# Tuning a minibinder against a phosphatase

The target was a phosphatase, or possibly one domain of it, and the binder was a helical miniprotein of 69 residues.

Target sequence: MKKFLFDMDGVLFNWEGSFVPMYGDPARMPEEELKKAKQAISQTDFYENLEPLQEGIDLFCHLRTLGQVAILTSVGKYNSDAVAEQKRKALMKVFGYLPEFHYTKSSGEKAAYADKGILIDDRAKAVLPFRKAGGKAILFVGSKEEALKEIRKIA

Starting binder: MGKYPSEMSDEEWEEYKEEFKEELEEIEKEHGDVTLSDLRYFAILLGKLNTDDPKIRAKTERKLHRILR

Folding the sequences together gives this model.
């Protein structure tokens, strides 16, 4: 029975949909301004109030019927415990319970879980180090069906 | 062309692979351990940058930045 480790931002919750109206396009922001914006949102209820991404939520629920699911999310360096708590509240709102929850301070640190399950993440910065550590990881492209096709290749 | 890697035909993949050869090779060099599905997705996004619609181009650039940065 397989275990799946789910990222939150960009997989289960619409980080960009809340960030971009407030601060603009992160791809076009100077690094220092982006860092300050991320520090600022760590002190608010930003993560707690993110809208769910239905394709990712549906994938999570589907895989739970077939195997084990858990959360593996990065929370950054600033107010890490507060951000983690916000993310737990967001999961409680969507699912009605708290899934098994793990967090790291950076995406690269997820690779420490390479022998604990299959990572589902929308960032190459998470997926590729996870694979280099010997883990299996799916680059999530916003589609439950695409993810399931890739998962079926993992026999 | 479709939105997702599984919707790309082998013929479309051969065309995109040749058209974006340098970009895809650079991604493989920098990131390593990419799958065929990953490369097809990157090719789809690179192809969307050739749009005349500035909103589609900006959204595509943001997605590439999110994935690769």

The site on the target included an acidic cluster (Asp9, Glu16, Asp25, Asp122), a nonpolar stretch (Ala124, Leu128, Leu139, Val141) bordered by Arg131, and a charged helix carrying Glu146, Lys149 and Glu150. All structures and effects on binding here came from computation, not experiment.

Each round changed the binder and was compared with the best design so far, called the reference.

## Round 1: Tyr4His

Tyr4His made the modelled interaction much weaker. In the binder's opening loop, Tyr4 had rested against the target's Val141, Ser143 and Glu146. Histidine lost Val141, and although the binder's Pro5 gained contact with Glu146, the smaller, more polar ring probably covered this surface less well.

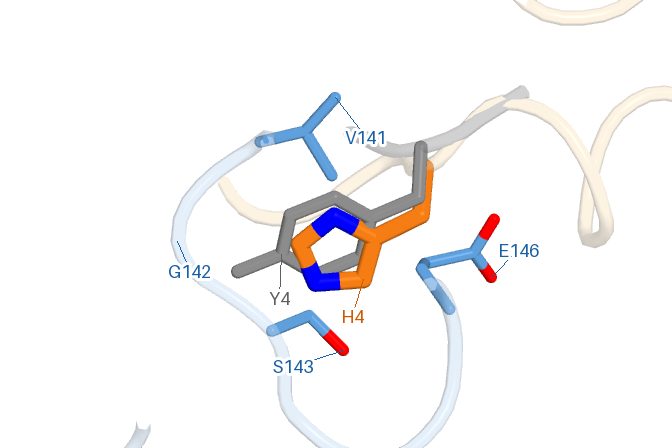
Tyr4His, with the old side chain gray, the new one orange, and target residues Val141, Ser143 and Glu146 blue. Each close-up shows one of several predicted models, with close polar atoms joined by dashes; the description keeps to bonds found in a majority of the models.

## Round 2: Ser6Ala and Arg62Pro

With Ser6Ala and Arg62Pro, the modelled interaction weakened sharply. Alanine in the opening loop lost serine's side-chain hydrogen bonds to the target's Glu146 and Lys149. Proline lost arginine's salt bridges to target Glu16 and Asp25, and may also have strained the binder's third helix. Either change could have been responsible.

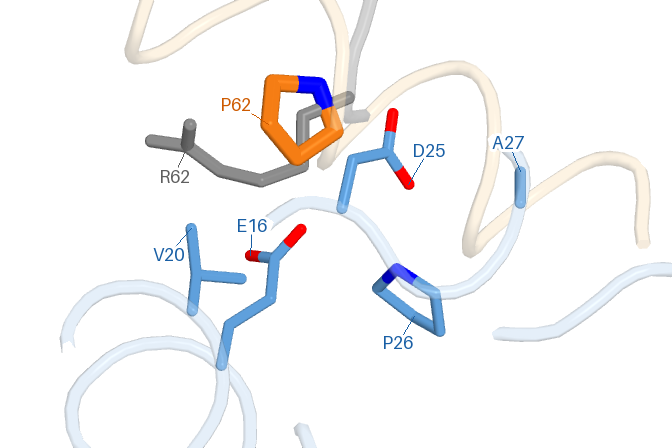
Arg62Pro beside target Glu16, Val20 and Asp25.

## Round 3: Pro5His and Ala58Ser

Pro5His plus Ala58Ser gave a weaker modelled interaction. Histidine settled against target Val141, which proline had only grazed, while position 58 in the third helix stayed peripheral. The binder's Ser6 lost its backbone hydrogen bond to target Glu146, suggesting that proline had helped shape the loop.

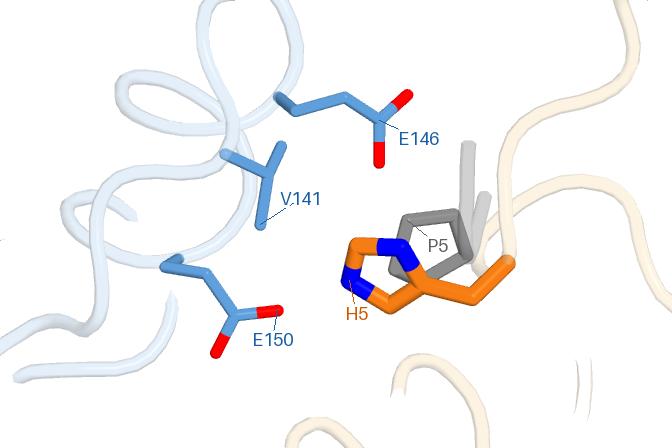
Pro5His near target Val141, Glu146 and Glu150.

## Round 4: Ser6Thr and Tyr41Glu

Combining Ser6Thr with Tyr41Glu left the modelled interaction far weaker. The variant could not be placed reliably, so its contacts were unknown. In the reference, Tyr41 in the second helix lay on target Val141, where a carboxylate would be a poor match. Threonine's branch might also have disturbed the loop's hydrogen bonds.

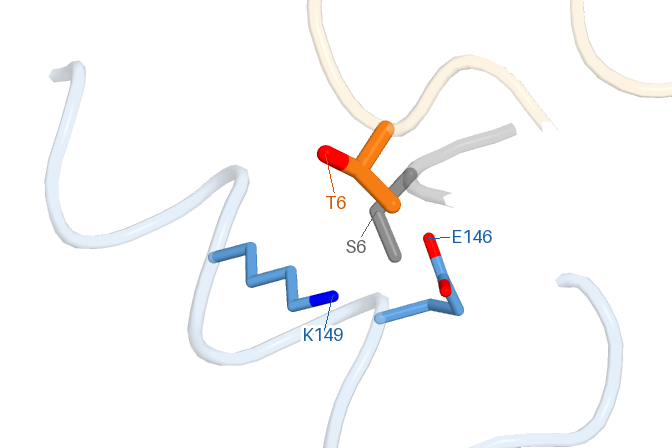
Ser6Thr with target Glu146 and Lys149.

## Round 5: Tyr4Asn and Arg62Tyr

Tyr4Asn and Arg62Tyr greatly weakened the modelled interaction. Asparagine reached only target Glu146, giving up Val141 and Ser143. The new tyrosine leaned on target Trp15, Glu16 and Pro26, but a neutral ring could not reproduce arginine's salt bridges. A new bridge from binder Lys59 to Glu16 apparently fell short of compensating.

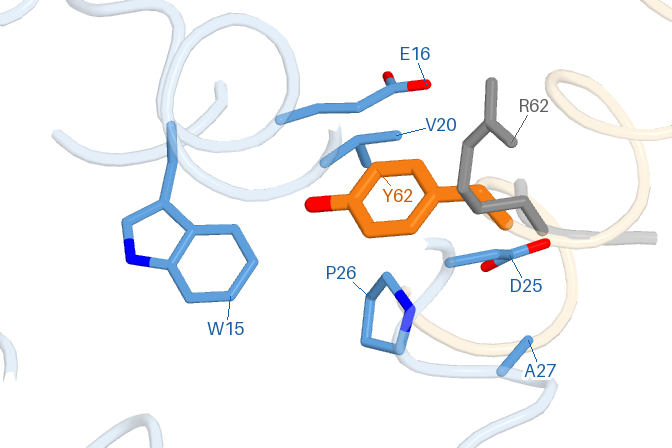
Arg62Tyr among target Trp15, Glu16, Asp25 and Pro26.

## Round 6: Tyr41Leu and Arg66Lys

After Tyr41Leu and Arg66Lys, the modelled interaction was much weaker, with no dependable binding geometry. From the binder's third helix, Arg66 had paired with target Asp122 and hydrogen-bonded to the backbone of Asp9. Lysine may have been unable to span both, though losing the ring at binder position 41 could also have mattered.

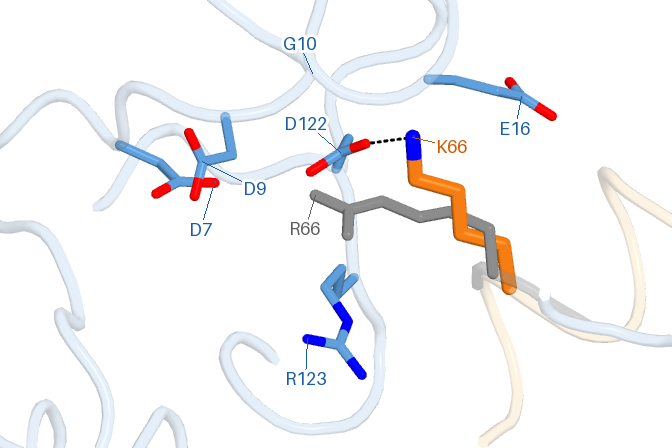
Arg66Lys near target Asp9, Asp122 and Arg123.

## Round 7: Pro5Lys

Pro5Lys alone made the modelled interaction far weaker. Lysine formed a salt bridge with target Glu150, while binder Asp38 lost its packing against target Leu139. These contacts hardly explained so large a loss. As in round 3, proline's rigidity may have been what was missing.

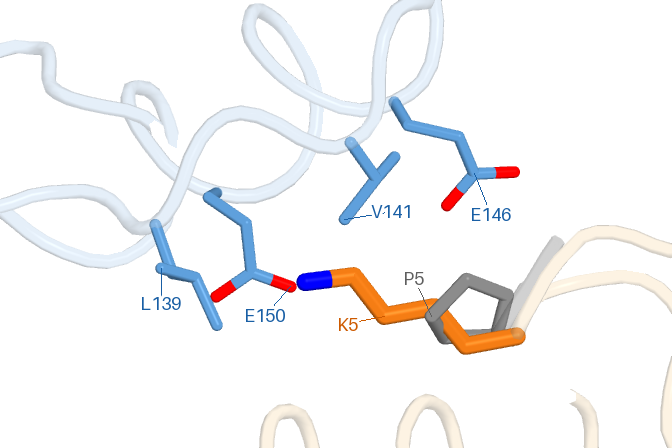
Pro5Lys alongside target Val141, Glu146 and Glu150.

## Round 8: Val34Trp and Asp38Ile

Val34Trp with Asp38Ile weakened the modelled interaction severely, and no trustworthy pose emerged. Val34, in the loop before the binder's second helix, had touched target Leu128, and Asp38 within that helix had paired with target Arg131. Isoleucine could not keep that salt bridge, and tryptophan may have been too bulky.

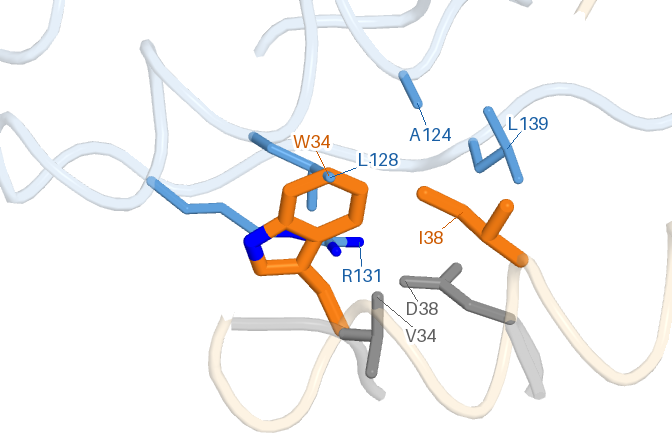
Val34Trp and Asp38Ile laid onto the reference pose, with target Leu128, Arg131 and Leu139.

## Round 9: Ser6Tyr and Tyr41Leu

The pair Ser6Tyr and Tyr41Leu produced a much weaker modelled interaction. Leucine still reached target Val141, but the new tyrosine found no lasting partner in place of serine's hydrogen bonds. The binder shifted and its Tyr4 came away too, which suggested that the opening loop had lost its anchor.

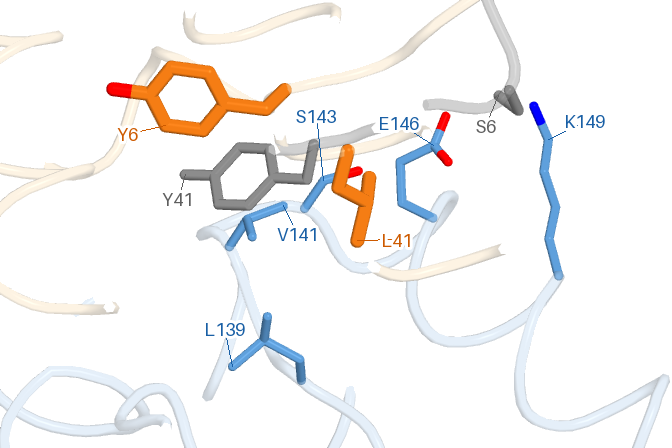
Tyr41Leu and Ser6Tyr with target Val141, Glu146 and Lys149.

## Round 10: Val34Ala and Arg62His

With Val34Ala and Arg62His, the modelled interaction got weaker. Alanine scarcely reached target Leu128. Histidine stayed against target Val20 and hydrogen-bonded to Asp25, but arginine's salt bridges were gone. Reduced nonpolar contact and lost charge pairing were both plausible causes.

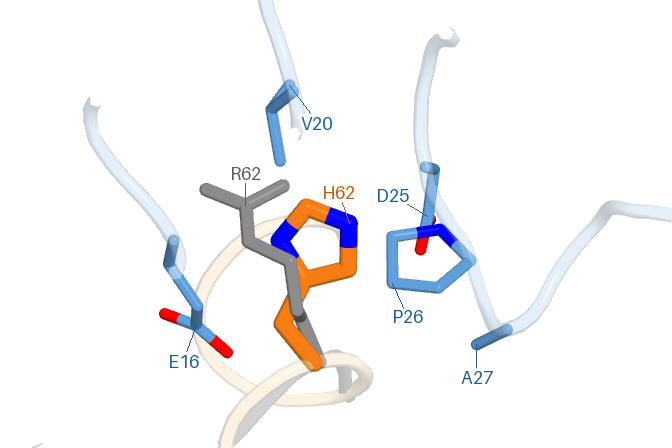
Arg62His facing target Glu16, Val20 and Asp25.

## Round 11: Tyr4Arg and His65Tyr

Tyr4Arg together with His65Tyr weakened the modelled interaction. Arginine kept contact with target Glu146 but lost Val141 and Ser143. In the third helix, the new tyrosine added target Pro26 to the existing Ala27 contact, a gain that seemed too small to offset the loop's losses.

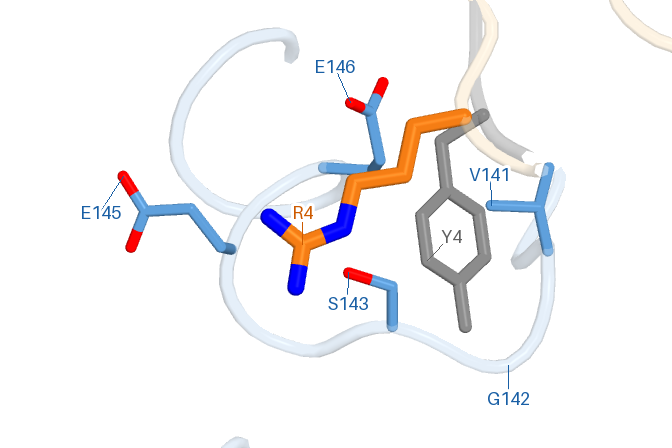
Tyr4Arg beside target Val141, Ser143 and Glu146.

## Round 12: Thr35Asp and Leu68Val

Thr35Asp and Leu68Val made the modelled interaction far weaker and left the pose uncertain. The binder's loop residue Thr35 had only brushed target Arg131, as Leu68 in its third helix had brushed target Ala124. Such marginal contacts did not explain the result; an effect on the binder's own fold was possible.

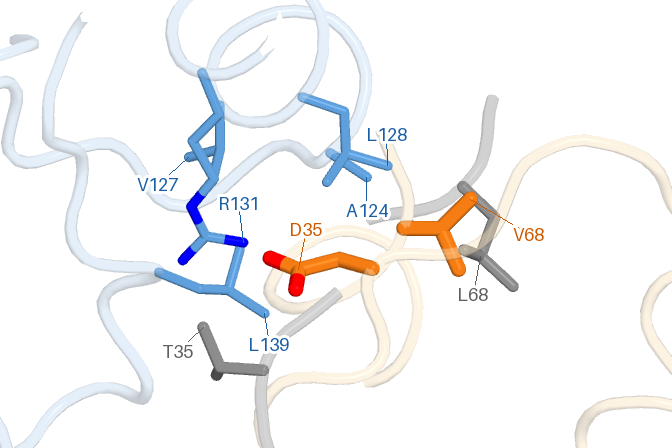
Thr35Asp and Leu68Val laid onto the reference pose, near target Ala124, Leu128 and Arg131.

## Round 13: Asp33Lys

Asp33Lys made the modelled interaction stronger, and this design became the reference. The loop residue gave up a backbone hydrogen bond to target Arg131, and lysine merely skimmed target Leu128. The contacts offered no clear reason for the gain.

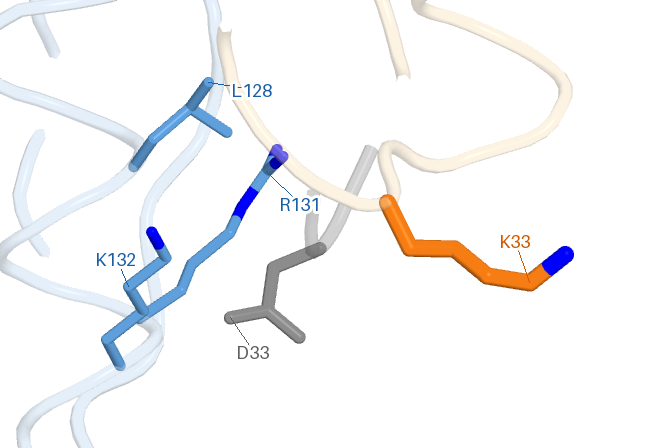
Asp33Lys near target Leu128, Arg131 and Lys132.

## Round 14: Ser6Asp and Ile67Lys

Adding Ser6Asp and Ile67Lys gave a much weaker modelled interaction, without a reliable pose. Ile67, late in the binder's third helix, had lain against target Leu139 and shared a backbone hydrogen bond with Ala124. Lysine would bring charge to that nonpolar spot, while aspartate at binder position 6 might repel target Glu146.

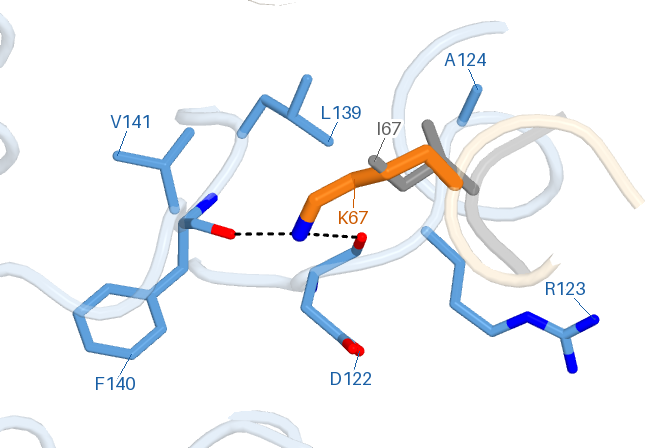
Ile67Lys among target Ala124, Leu139 and Val141.

## Round 15: Leu36Glu and Asp38Glu

With Leu36Glu and Asp38Glu, the modelled interaction grew stronger, and both second-helix changes were kept. Position 36 had no persistent target contact before or after. Glu38 preserved the salt bridge to target Arg131 and the packing against Leu139, while binder His31 and Phe42 lost their contacts. Glutamate suits helices better than aspartate, which may have helped, but the contacts left the gain unexplained.

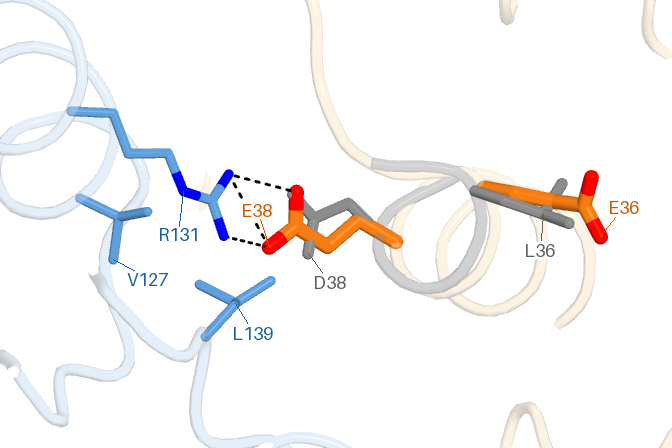
Asp38Glu and Leu36Glu with target Val127, Arg131 and Leu139.

## Round 16: Arg69Asn

Arg69Asn left the modelled interaction essentially unchanged and was not kept. The binder's last residue hydrogen-bonded to target Arg123 and Lys125 through backbone atoms in both versions, which probably made its side chain less important. Binder Arg66 lost a backbone hydrogen bond to Arg123 at no evident cost.

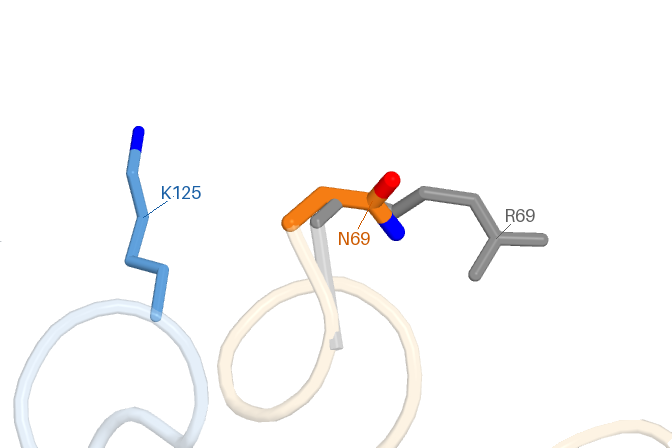
Arg69Asn next to target Lys125.

## Round 17: Gly2Leu and Val34Phe

Gly2Leu and Val34Phe strengthened the modelled interaction, and both entered the reference. Phenylalanine kept valine's contact with target Leu128 and extended to Ala124, while binder Pro5 gained contact with target Glu146. Position 2 in the opening loop stayed off the interface. Broader nonpolar coverage by the ring was the likelier explanation, although neither change was tried alone.

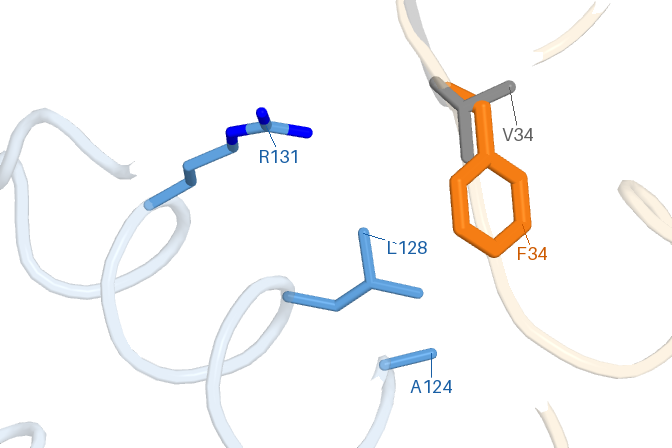
Val34Phe beside target Ala124, Leu128 and Arg131.

## Round 18: Phe34Asn and His65Gln

After Phe34Asn and His65Gln, the modelled interaction became much weaker. Asparagine lost target Ala124 and hardly met Leu128, whereas glutamine maintained histidine's contact with target Ala27. That pointed toward the missing phenyl ring, without ruling out a cost at binder position 65.

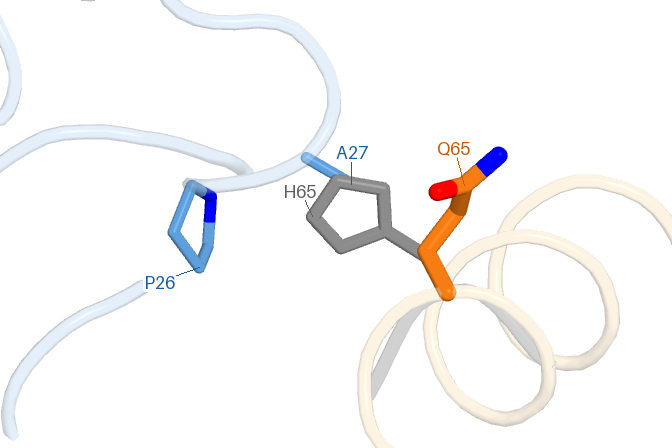
His65Gln with target Pro26 and Ala27.

## Round 19: Glu38Ile and Arg66Glu

Glu38Ile with Arg66Glu sharply weakened the modelled interaction. Isoleucine stayed on target Leu139 but lost the salt bridge to Arg131. The new glutamate sat near the target's acidic Glu16 and Asp122, probably turning attraction into repulsion. Binder Arg69 also ended up near the like charges of target Lys38 and Arg123.

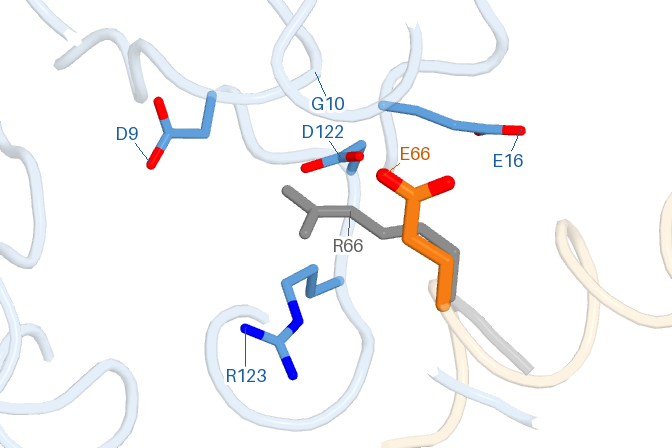
Arg66Glu among target Asp9, Glu16, Asp122 and Arg123.

## The final design

The best design came from round 17 and carried Gly2Leu, Asp33Lys, Val34Phe, Leu36Glu and Asp38Glu. Its modelled interaction was much stronger than the starting binder's, and its interface was predicted with confidence.

Final binder: MLKYPSEMSDEEWEEYKEEFKEELEEIEKEHGKFTESELRYFAILLGKLNTDDPKIRAKTERKLHRILR

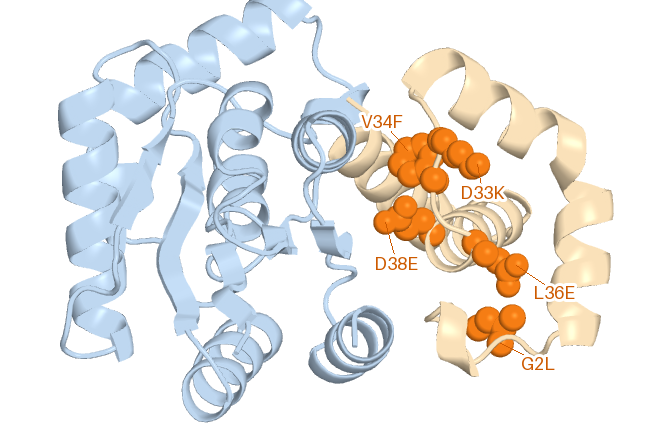
The final complex, with the target pale blue, the binder pale orange, and side chains that differ from the start as orange spheres.

## What this target wants from a binder

The predictions favored an opening loop with Tyr4 covering target Val141 and Ser143, proline at position 5, and a small Ser6 hydrogen-bonding to target Glu146 and Lys149. Along the nonpolar stretch, they favored binder Phe34 over target Ala124 and Leu128, binder Tyr41 on target Val141, and binder Ile67 on target Leu139.

They also favored matched charges: arginines at binder positions 62 and 66 facing the acidic cluster, and an acidic side chain at 38 facing target Arg131. Lysine was preferred to aspartate at binder position 33 for unclear reasons, while position 69 tolerated asparagine.

The predictions argued against replacing binder residues 4 to 6, putting small or polar side chains on the nonpolar stretch, and removing or reversing the paired charges. Much of that evidence came from double changes, so the case for Tyr4 and Pro5, each tested alone, was the most direct.